# A minibinder for a YhcG N-terminal domain-containing protein

The target is a bacterial YhcG N-terminal domain-containing protein, and the sequence shown may be just one domain of it.

Target sequence: MKALKNNDLYSEIRNVLINSRNETYRAVNTTIIRCYHEIGRIIVEKEQNGNLYAEYGKGVLKELAIKLTEEFGSGFDRSNLSNMRKFYLLYPNFDAVRQNLTWTHYRTVLKIEDKAERDWYLEEASKEGWSSRQLSRQISLLKPEISPAFEMTVLD

Starting minibinder, 91 residues: NKIAKAKKLLKILLDAIFNVTMQIKQIESSSGGGSAESKKELEALYEILFALIMAFGGAMEKLDKLEDAADNGDDDDDDDDDDDDDDDDDD

Modelled complex:
Amino acid sequence: MKALKNNDLYSEIRNVLINSRNETYRAVNTTIIRCYHEIGRIIVEKEQNGNLYAEYGKGVLKELAIKLTEEFGSGFDRSNLSNMRKFYLLYPNFDAVRQNLTWTHYRTVLKIEDKAERDWYLEEASKEGWSSRQLSRQISLLKPEISPAFEMTVLD
Amino acid sequence: NKIAKAKKLLKILLDAIFNVTMQIKQIESSSGGGSAESKKELEALYEILFALIMAFGGAMEKLDKLEDAADNGDDDDDDDDDDDDDDDDDD
């Protein structure tokens, strides 16, 4: 099928802008994932040095969440900090974000203990374009009957 | 209608991130980043960009929690009490 369409100038420029917006969405998600991994690294390294437990006891993530939420806003609640910590523990040598994945995709696989299984789900989600909800269903039991949905529709 | 509001916020944040990113690229390509005025403008834009990205991440987490609650009010990915689960008193 030819892509010859009503090629008025407006439509061609609009398509460029829409595609650039999709690239921005992917870049933002990549940035967030790398940032959260680095936060997880800092938390884990401070814990392994023993200093955090000596000062804060078991409530270190709760106190950190309160302070970070006050200063940087939502996104730093205790649960998310715990997931960042776990992400680093499970992927200490993380260096590349797979295409089309969000933080929710990575967070969703953290409950899987076997690394080869986790990596398989991440790779399938990336290749098949699974949303994070489709990924969650795959992990639970059944393969969904899928249509590949791009994340663009989620924002509409 | 909390989900719809969260999705609207994400869209607003993404549009703002896109606009700031385009401004940064324009300054970097046209000036080469060499003038003191361009460097100051870029610093301000990068600070705004960082703030928008952090807000976007928080909004994504909020939407995910809202959608999890709507899908299945009890889906076992409950986050309010699992992690540290202790307000570790105060010592």

The site is mostly helical. It includes a largely nonpolar patch around target Tyr25, Val28, Ile32 and Phe76, along with the basic residues Arg21, Arg107 and Arg133. The binder meets it with two helices and ends in an aspartate-rich tail.

Nothing here has been assayed; all structures and effects on binding are a model's predictions. Each round makes one change to the template, the best design so far.

## Round 1: E61V

With E61V on the binder, predicted affinity increases relative to the starting design. Glu61, in helix 2, lies against target Trp103, hydrogen-bonds to it and forms a salt bridge with Arg107. Valine gives these up and rests on target Asn80.

The binder shifts: its Met60 leaves target Thr102, while its Asp64 packs against Arg107 and its Asp68 pairs with that arginine. The benefit may owe as much to this repositioning as to valine itself. E61V enters the template.

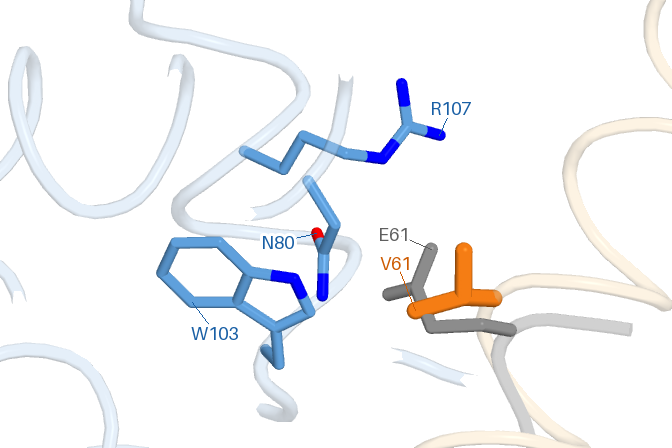
E61V, with the old side chain in gray, the new one in orange, and target Asn80, Trp103 and Arg107 in blue. Dashes in these pictures mark polar contacts in a single prediction; only those that persist from model to model count as bonds in the text.

## Round 2: D64Q

What happens to modelled binding with D64Q is that it goes up. Asp64, in helix 2, hydrogen-bonds to target Thr104 and forms a salt bridge with Arg107. Glutamine instead hydrogen-bonds to the Thr104 backbone, Arg107 and Thr108.

The pose shifts again, bringing binder Val61 and Lys65 near Arg107 and breaking the bridge from Asp68. A longer side chain that both donates and accepts hydrogen bonds apparently repays the lost charge pairing. D64Q is carried forward.

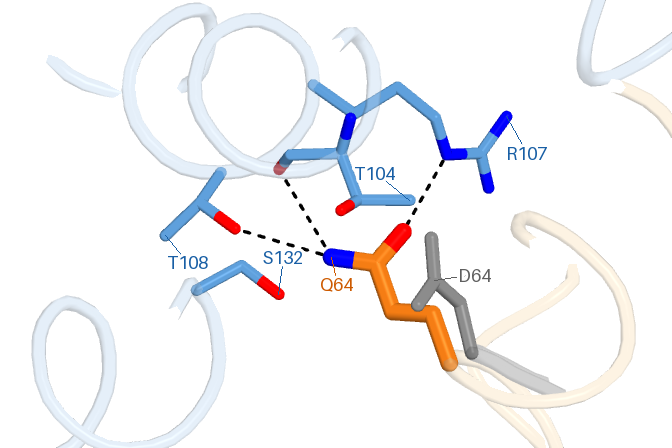
D64Q beside target Thr104, Arg107, Thr108 and Ser132.

## Round 3: D85S

Per the model, binding after D85S moves neither up nor down appreciably. This tail position has no lasting contact with the target as either aspartate or serine, so its charge seems to contribute little. The template keeps Asp85.

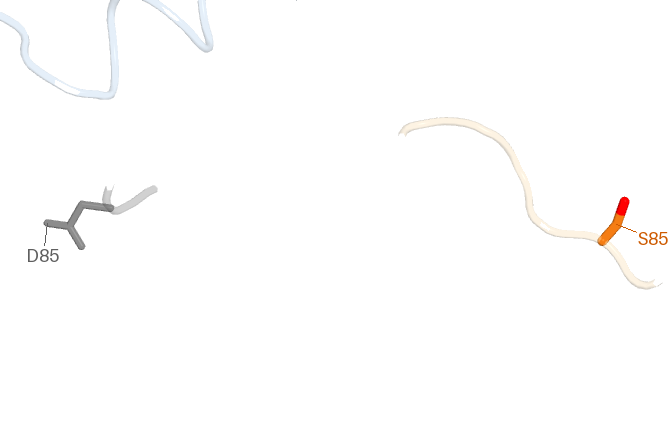
D85S, with the old binder laid onto the new pose and no target residue close enough to draw.

## Round 4: G57M

All told, the G57M variant is predicted to bind the target far more weakly. Gly57, in helix 2, only grazes target Ile32 and Tyr36. Methionine presses against both and against Phe76, and the binder moves.

Binder Met54 trades target Cys35 for Phe72, Val61 leaves target Arg107, and Gln64 loses its bond to the Thr104 backbone. The added bulk probably keeps the helix from seating closely. Gly57 stays.

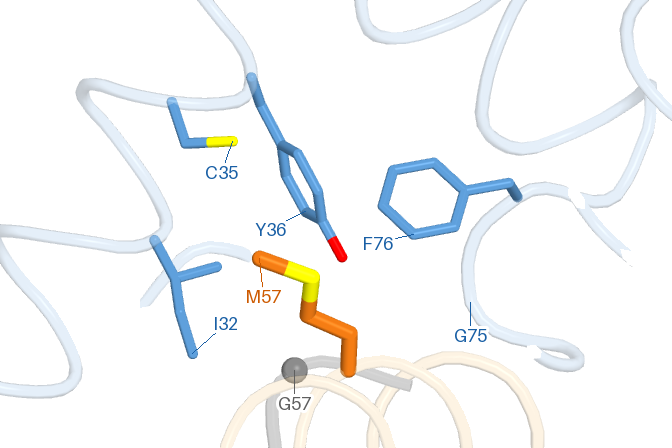
G57M among target Ile32, Cys35, Tyr36, Gly75 and Phe76.

## Round 5: D87M

The binder is modified through D87M, and its computed affinity holds steady. Asp87, in the tail, brushes target Arg78, whereas methionine lies against target Leu61 and Arg85. The new packing brings no clear return, perhaps because ordering a flexible tail has its own cost. The change is not kept.

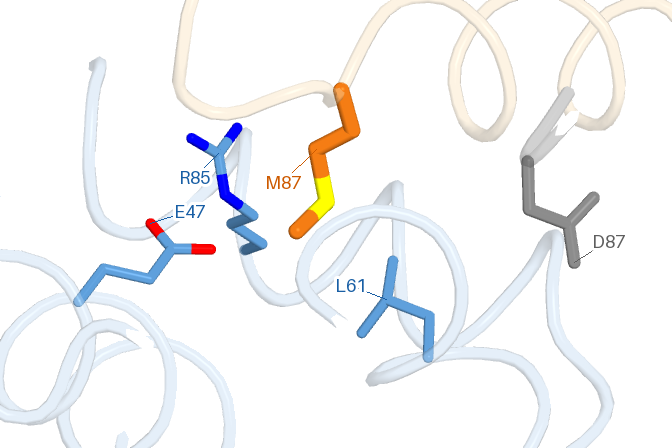
D87M near target Glu47, Leu61 and Arg85, with the old binder superimposed on the new pose.

## Round 6: M54L

M54L is expected to leave the binder holding the target about as tightly. Met54, in helix 2, sits against target Cys35 and Phe76. Leucine keeps Phe76 and exchanges Cys35 for Phe72, suggesting that either medium-sized hydrophobic side chain can serve this patch. The template retains methionine.

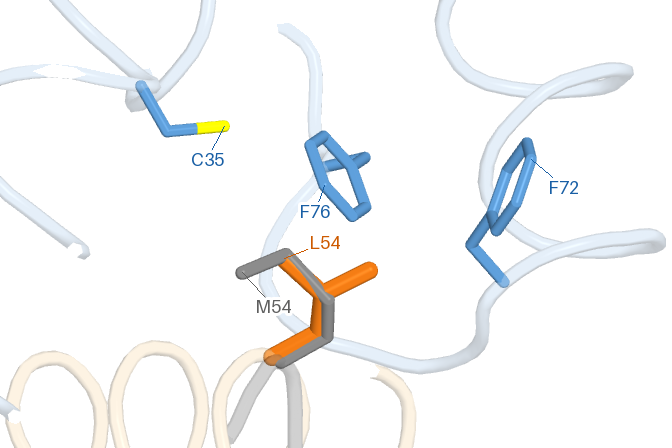
M54L beside target Cys35, Phe72 and Phe76.

## Round 7: Q64R

With Q64R on the binder, predicted affinity decreases sharply relative to the template. Arginine still hydrogen-bonds to target Thr108 and reaches Ser132 and Ser136, but abandons glutamine's bonds to Arg107 and the Thr104 backbone. Binder Val61 also loses target Asn80 and Arg107.

Unlike aspartate or glutamine, arginine brings a positive charge to an already basic region, and it may also be too long for the space by Thr104. Gln64 stays.

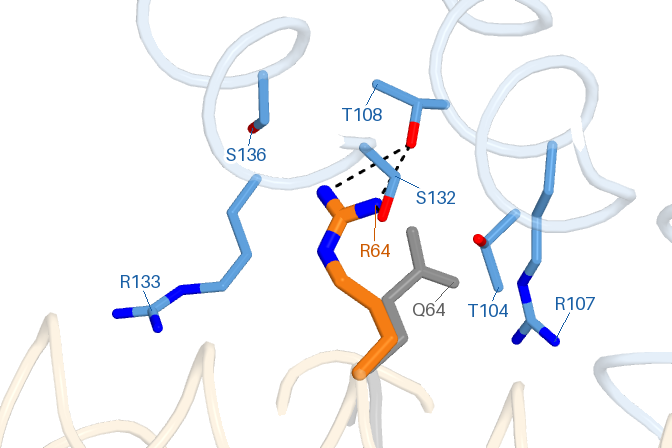
Q64R among target Thr104, Arg107, Thr108, Ser132, Arg133 and Ser136.

## Round 8: F56E

What F56E does to modelled binding is send it steeply down. Phe56, in helix 2, lays its ring against target Tyr25 and Val28. Glutamate makes only glancing contact with Val28 and Ile32, and binder Met54 comes away from target Phe76.

The likely cost is lost hydrophobic packing, compounded by a carboxylate facing a nonpolar surface that cannot replace its surrounding water. The template keeps Phe56.

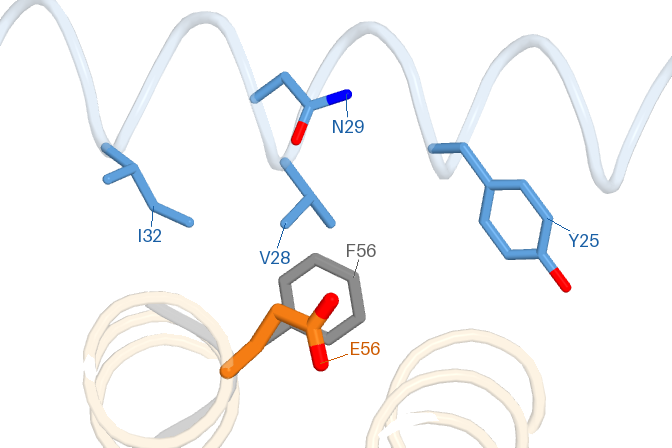
F56E beside target Tyr25, Val28, Asn29 and Ile32.

## Round 9: G57L

Per the model, binding after G57L moves far downward. The complex cannot be placed reliably, so there are no new contacts to compare with glycine's light touch on target Ile32 and Tyr36. Taken with G57M, the result suggests too little room for a bulky side chain, even a hydrophobic one. Glycine is retained.

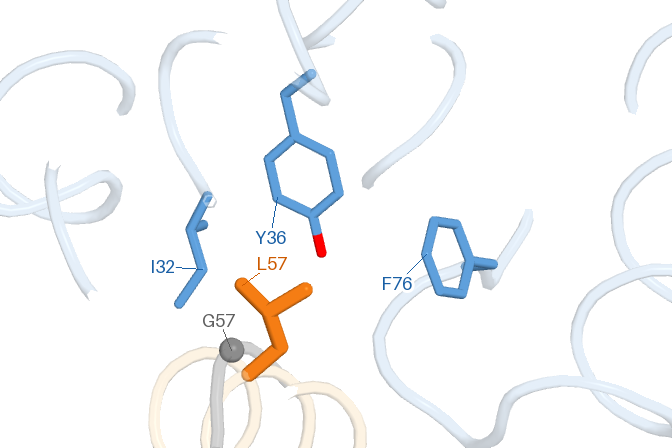
G57L with target Ile32, Tyr36 and Phe76.

## Round 10: D84Q

All told, the D84Q variant is predicted to bind much as the template does. Asp84, in the tail, has no settled partner, and glutamine merely skims target Arg78. The pose shifts, but so marginal a contact seems to add little. The template is unchanged.

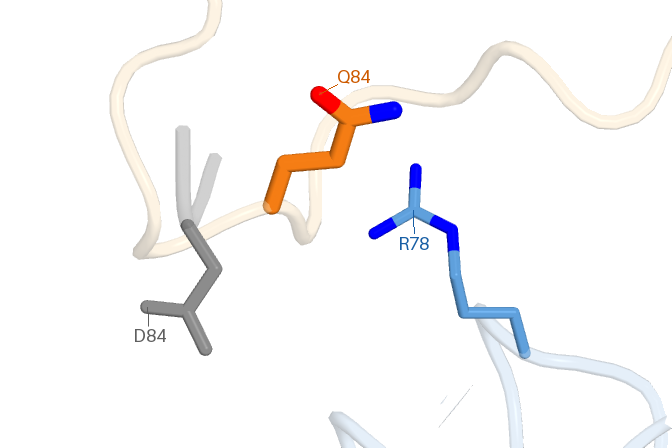
D84Q near target Arg78, with the old binder overlaid on the new pose.

## Round 11: D86E

The tail is altered through D86E, and computed affinity for the target holds level. The change lengthens the side chain by a methylene group and preserves its charge. Neither version engages the target consistently, which probably explains the indifference. Asp86 remains.

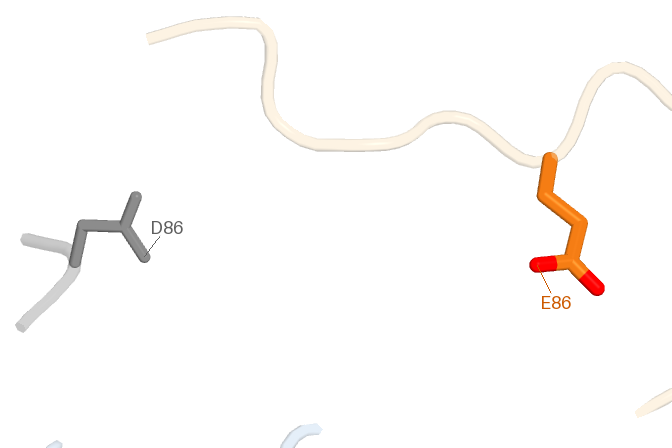
D86E, with the old binder superimposed on the new pose and no target residue within drawing range.

## Round 12: L14F

L14F is expected to leave the binder holding the target more tightly. Leu14, in helix 1, rests against target Arg21, Thr24 and Tyr25, and phenylalanine has the same partners, so the contacts alone do not explain the gain.

A broad, flat ring may cover the tyrosine and the aliphatic stem of the arginine more fully. L14F joins the template.

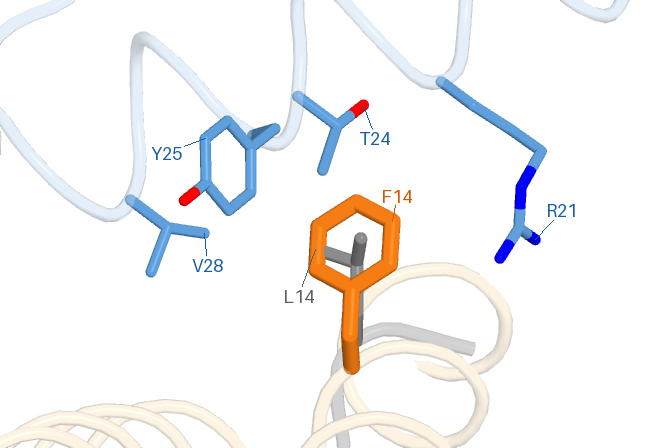
L14F among target Arg21, Thr24, Tyr25 and Val28.

## Round 13: E67P

With E67P on the binder, predicted affinity decreases. Glu67, in helix 2, lies along target Arg133 and forms a salt bridge with it; proline scarcely reaches it. Arg133 gains backbone hydrogen bonds with binder Leu63 and Leu66 but loses its bridge to binder Asp71, and binder Lys65 loses its hydrogen bond to target Ser79.

Lost charge pairing is a plausible cause, and proline's tendency to disrupt helices may contribute. Glu67 stays.

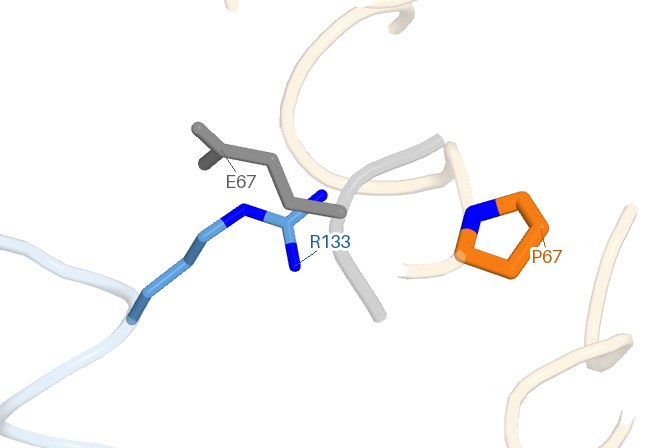
E67P beside target Arg133.

## Round 14: I53K

What happens with I53K is that modelled binding goes down. Ile53, in helix 2, fits against target Val28, Thr31 and Ile32. Lysine keeps Val28 and Thr31, even hydrogen-bonding to the threonine, but loses Ile32. The pose shifts, and binder Lys65 no longer bonds to target Ser79.

The new hydrogen bond probably cannot offset poorer packing and a charge in nonpolar surroundings. The template retains Ile53.

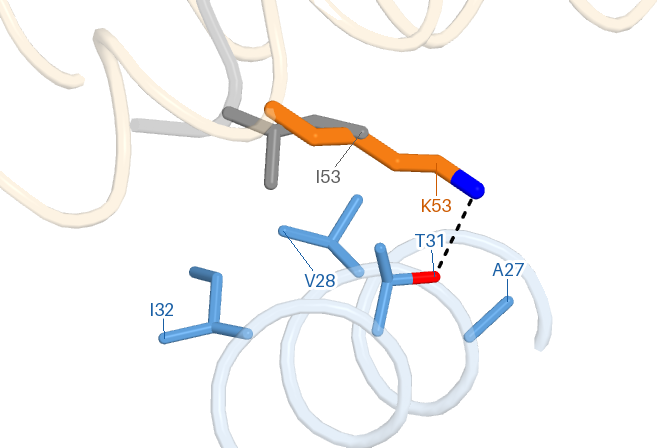
I53K among target Ala27, Val28, Thr31 and Ile32.

## Round 15: D82A

Per the model, binding after D82A moves little either way. Asp82, in the tail, lightly touches target Ser79, while alanine has no persistent contact. The bond from binder Lys65 to Ser79 disappears here too, suggesting that its loss is not the main fault in E67P or I53K. The change is not adopted.

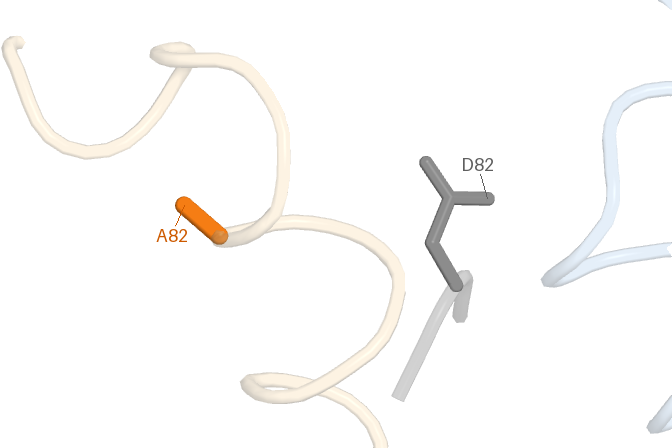
D82A, with the old binder laid onto the new pose and no target residue near enough to show.

## Round 16: E67D

All told, the E67D variant is predicted to bind the target about equally well. The pose adjusts, and the shorter aspartate preserves glutamate's packing and salt bridge with target Arg133. Set beside E67P, this suggests that an acidic side chain matters more at this helix 2 position than its exact length. The template keeps glutamate.

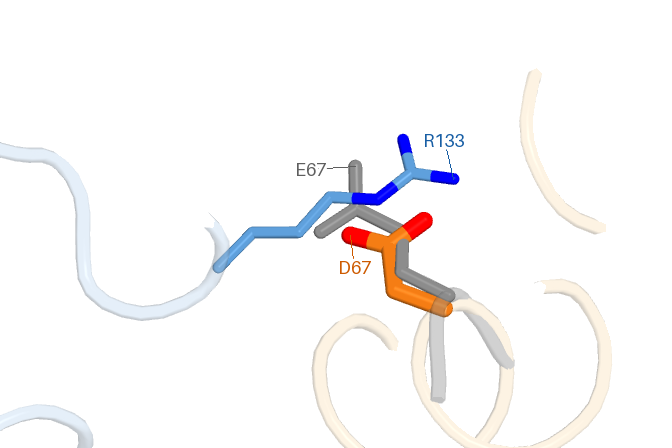
E67D with target Arg133.

## The final design and what the target wants

The best design carries E61V, D64Q and L14F. It is predicted to bind far better than the starting design, and its interface is modelled with confidence.

Final sequence: NKIAKAKKLLKILFDAIFNVTMQIKQIESSSGGGSAESKKELEALYEILFALIMAFGGAMVKLQKLEDAADNGDDDDDDDDDDDDDDDDDD

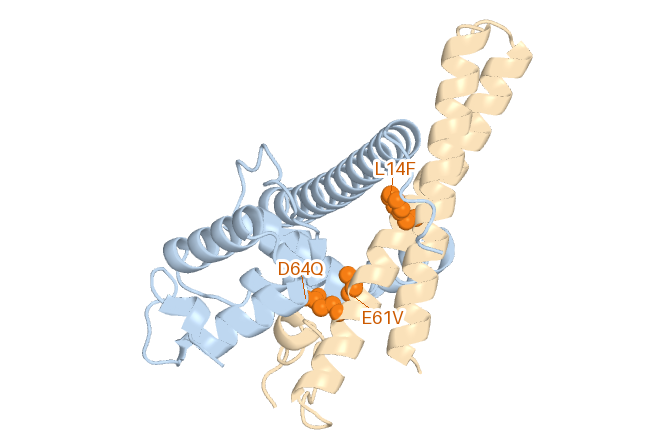
The whole final complex, with the target in pale blue, the binder in pale orange and the side chains that differ from the start as orange spheres.

The predictions favor a hydrophobic face along the target helix from Ser20 to Cys35, extending to Phe72 and Phe76. Binder Phe14, Ile17 and Phe18 supply it from helix 1, and Phe50, Ile53, Met54 and Phe56 from helix 2. Aromatic rings suit positions 14 and 56, isoleucine suits 53, and methionine or leucine serves at 54. Position 57 does best as glycine among the residues tried.

Near target Arg107, the predictions favor neutral residues over the original acids: valine at binder position 61, and a glutamine at 64 that hydrogen-bonds to target Thr104, Arg107 and Thr108. Acids have their place elsewhere, with binder Asp15 pairing with target Arg21, and Asp71 and either acid at 67 pairing with target Arg133. Binder Lys65 pairs with target Asp77, and the tail positions tested make little difference.

The things to avoid, by these predictions, are bulk at binder position 57, charge in the hydrophobic face at 53 or 56, arginine at 64 and proline at 67.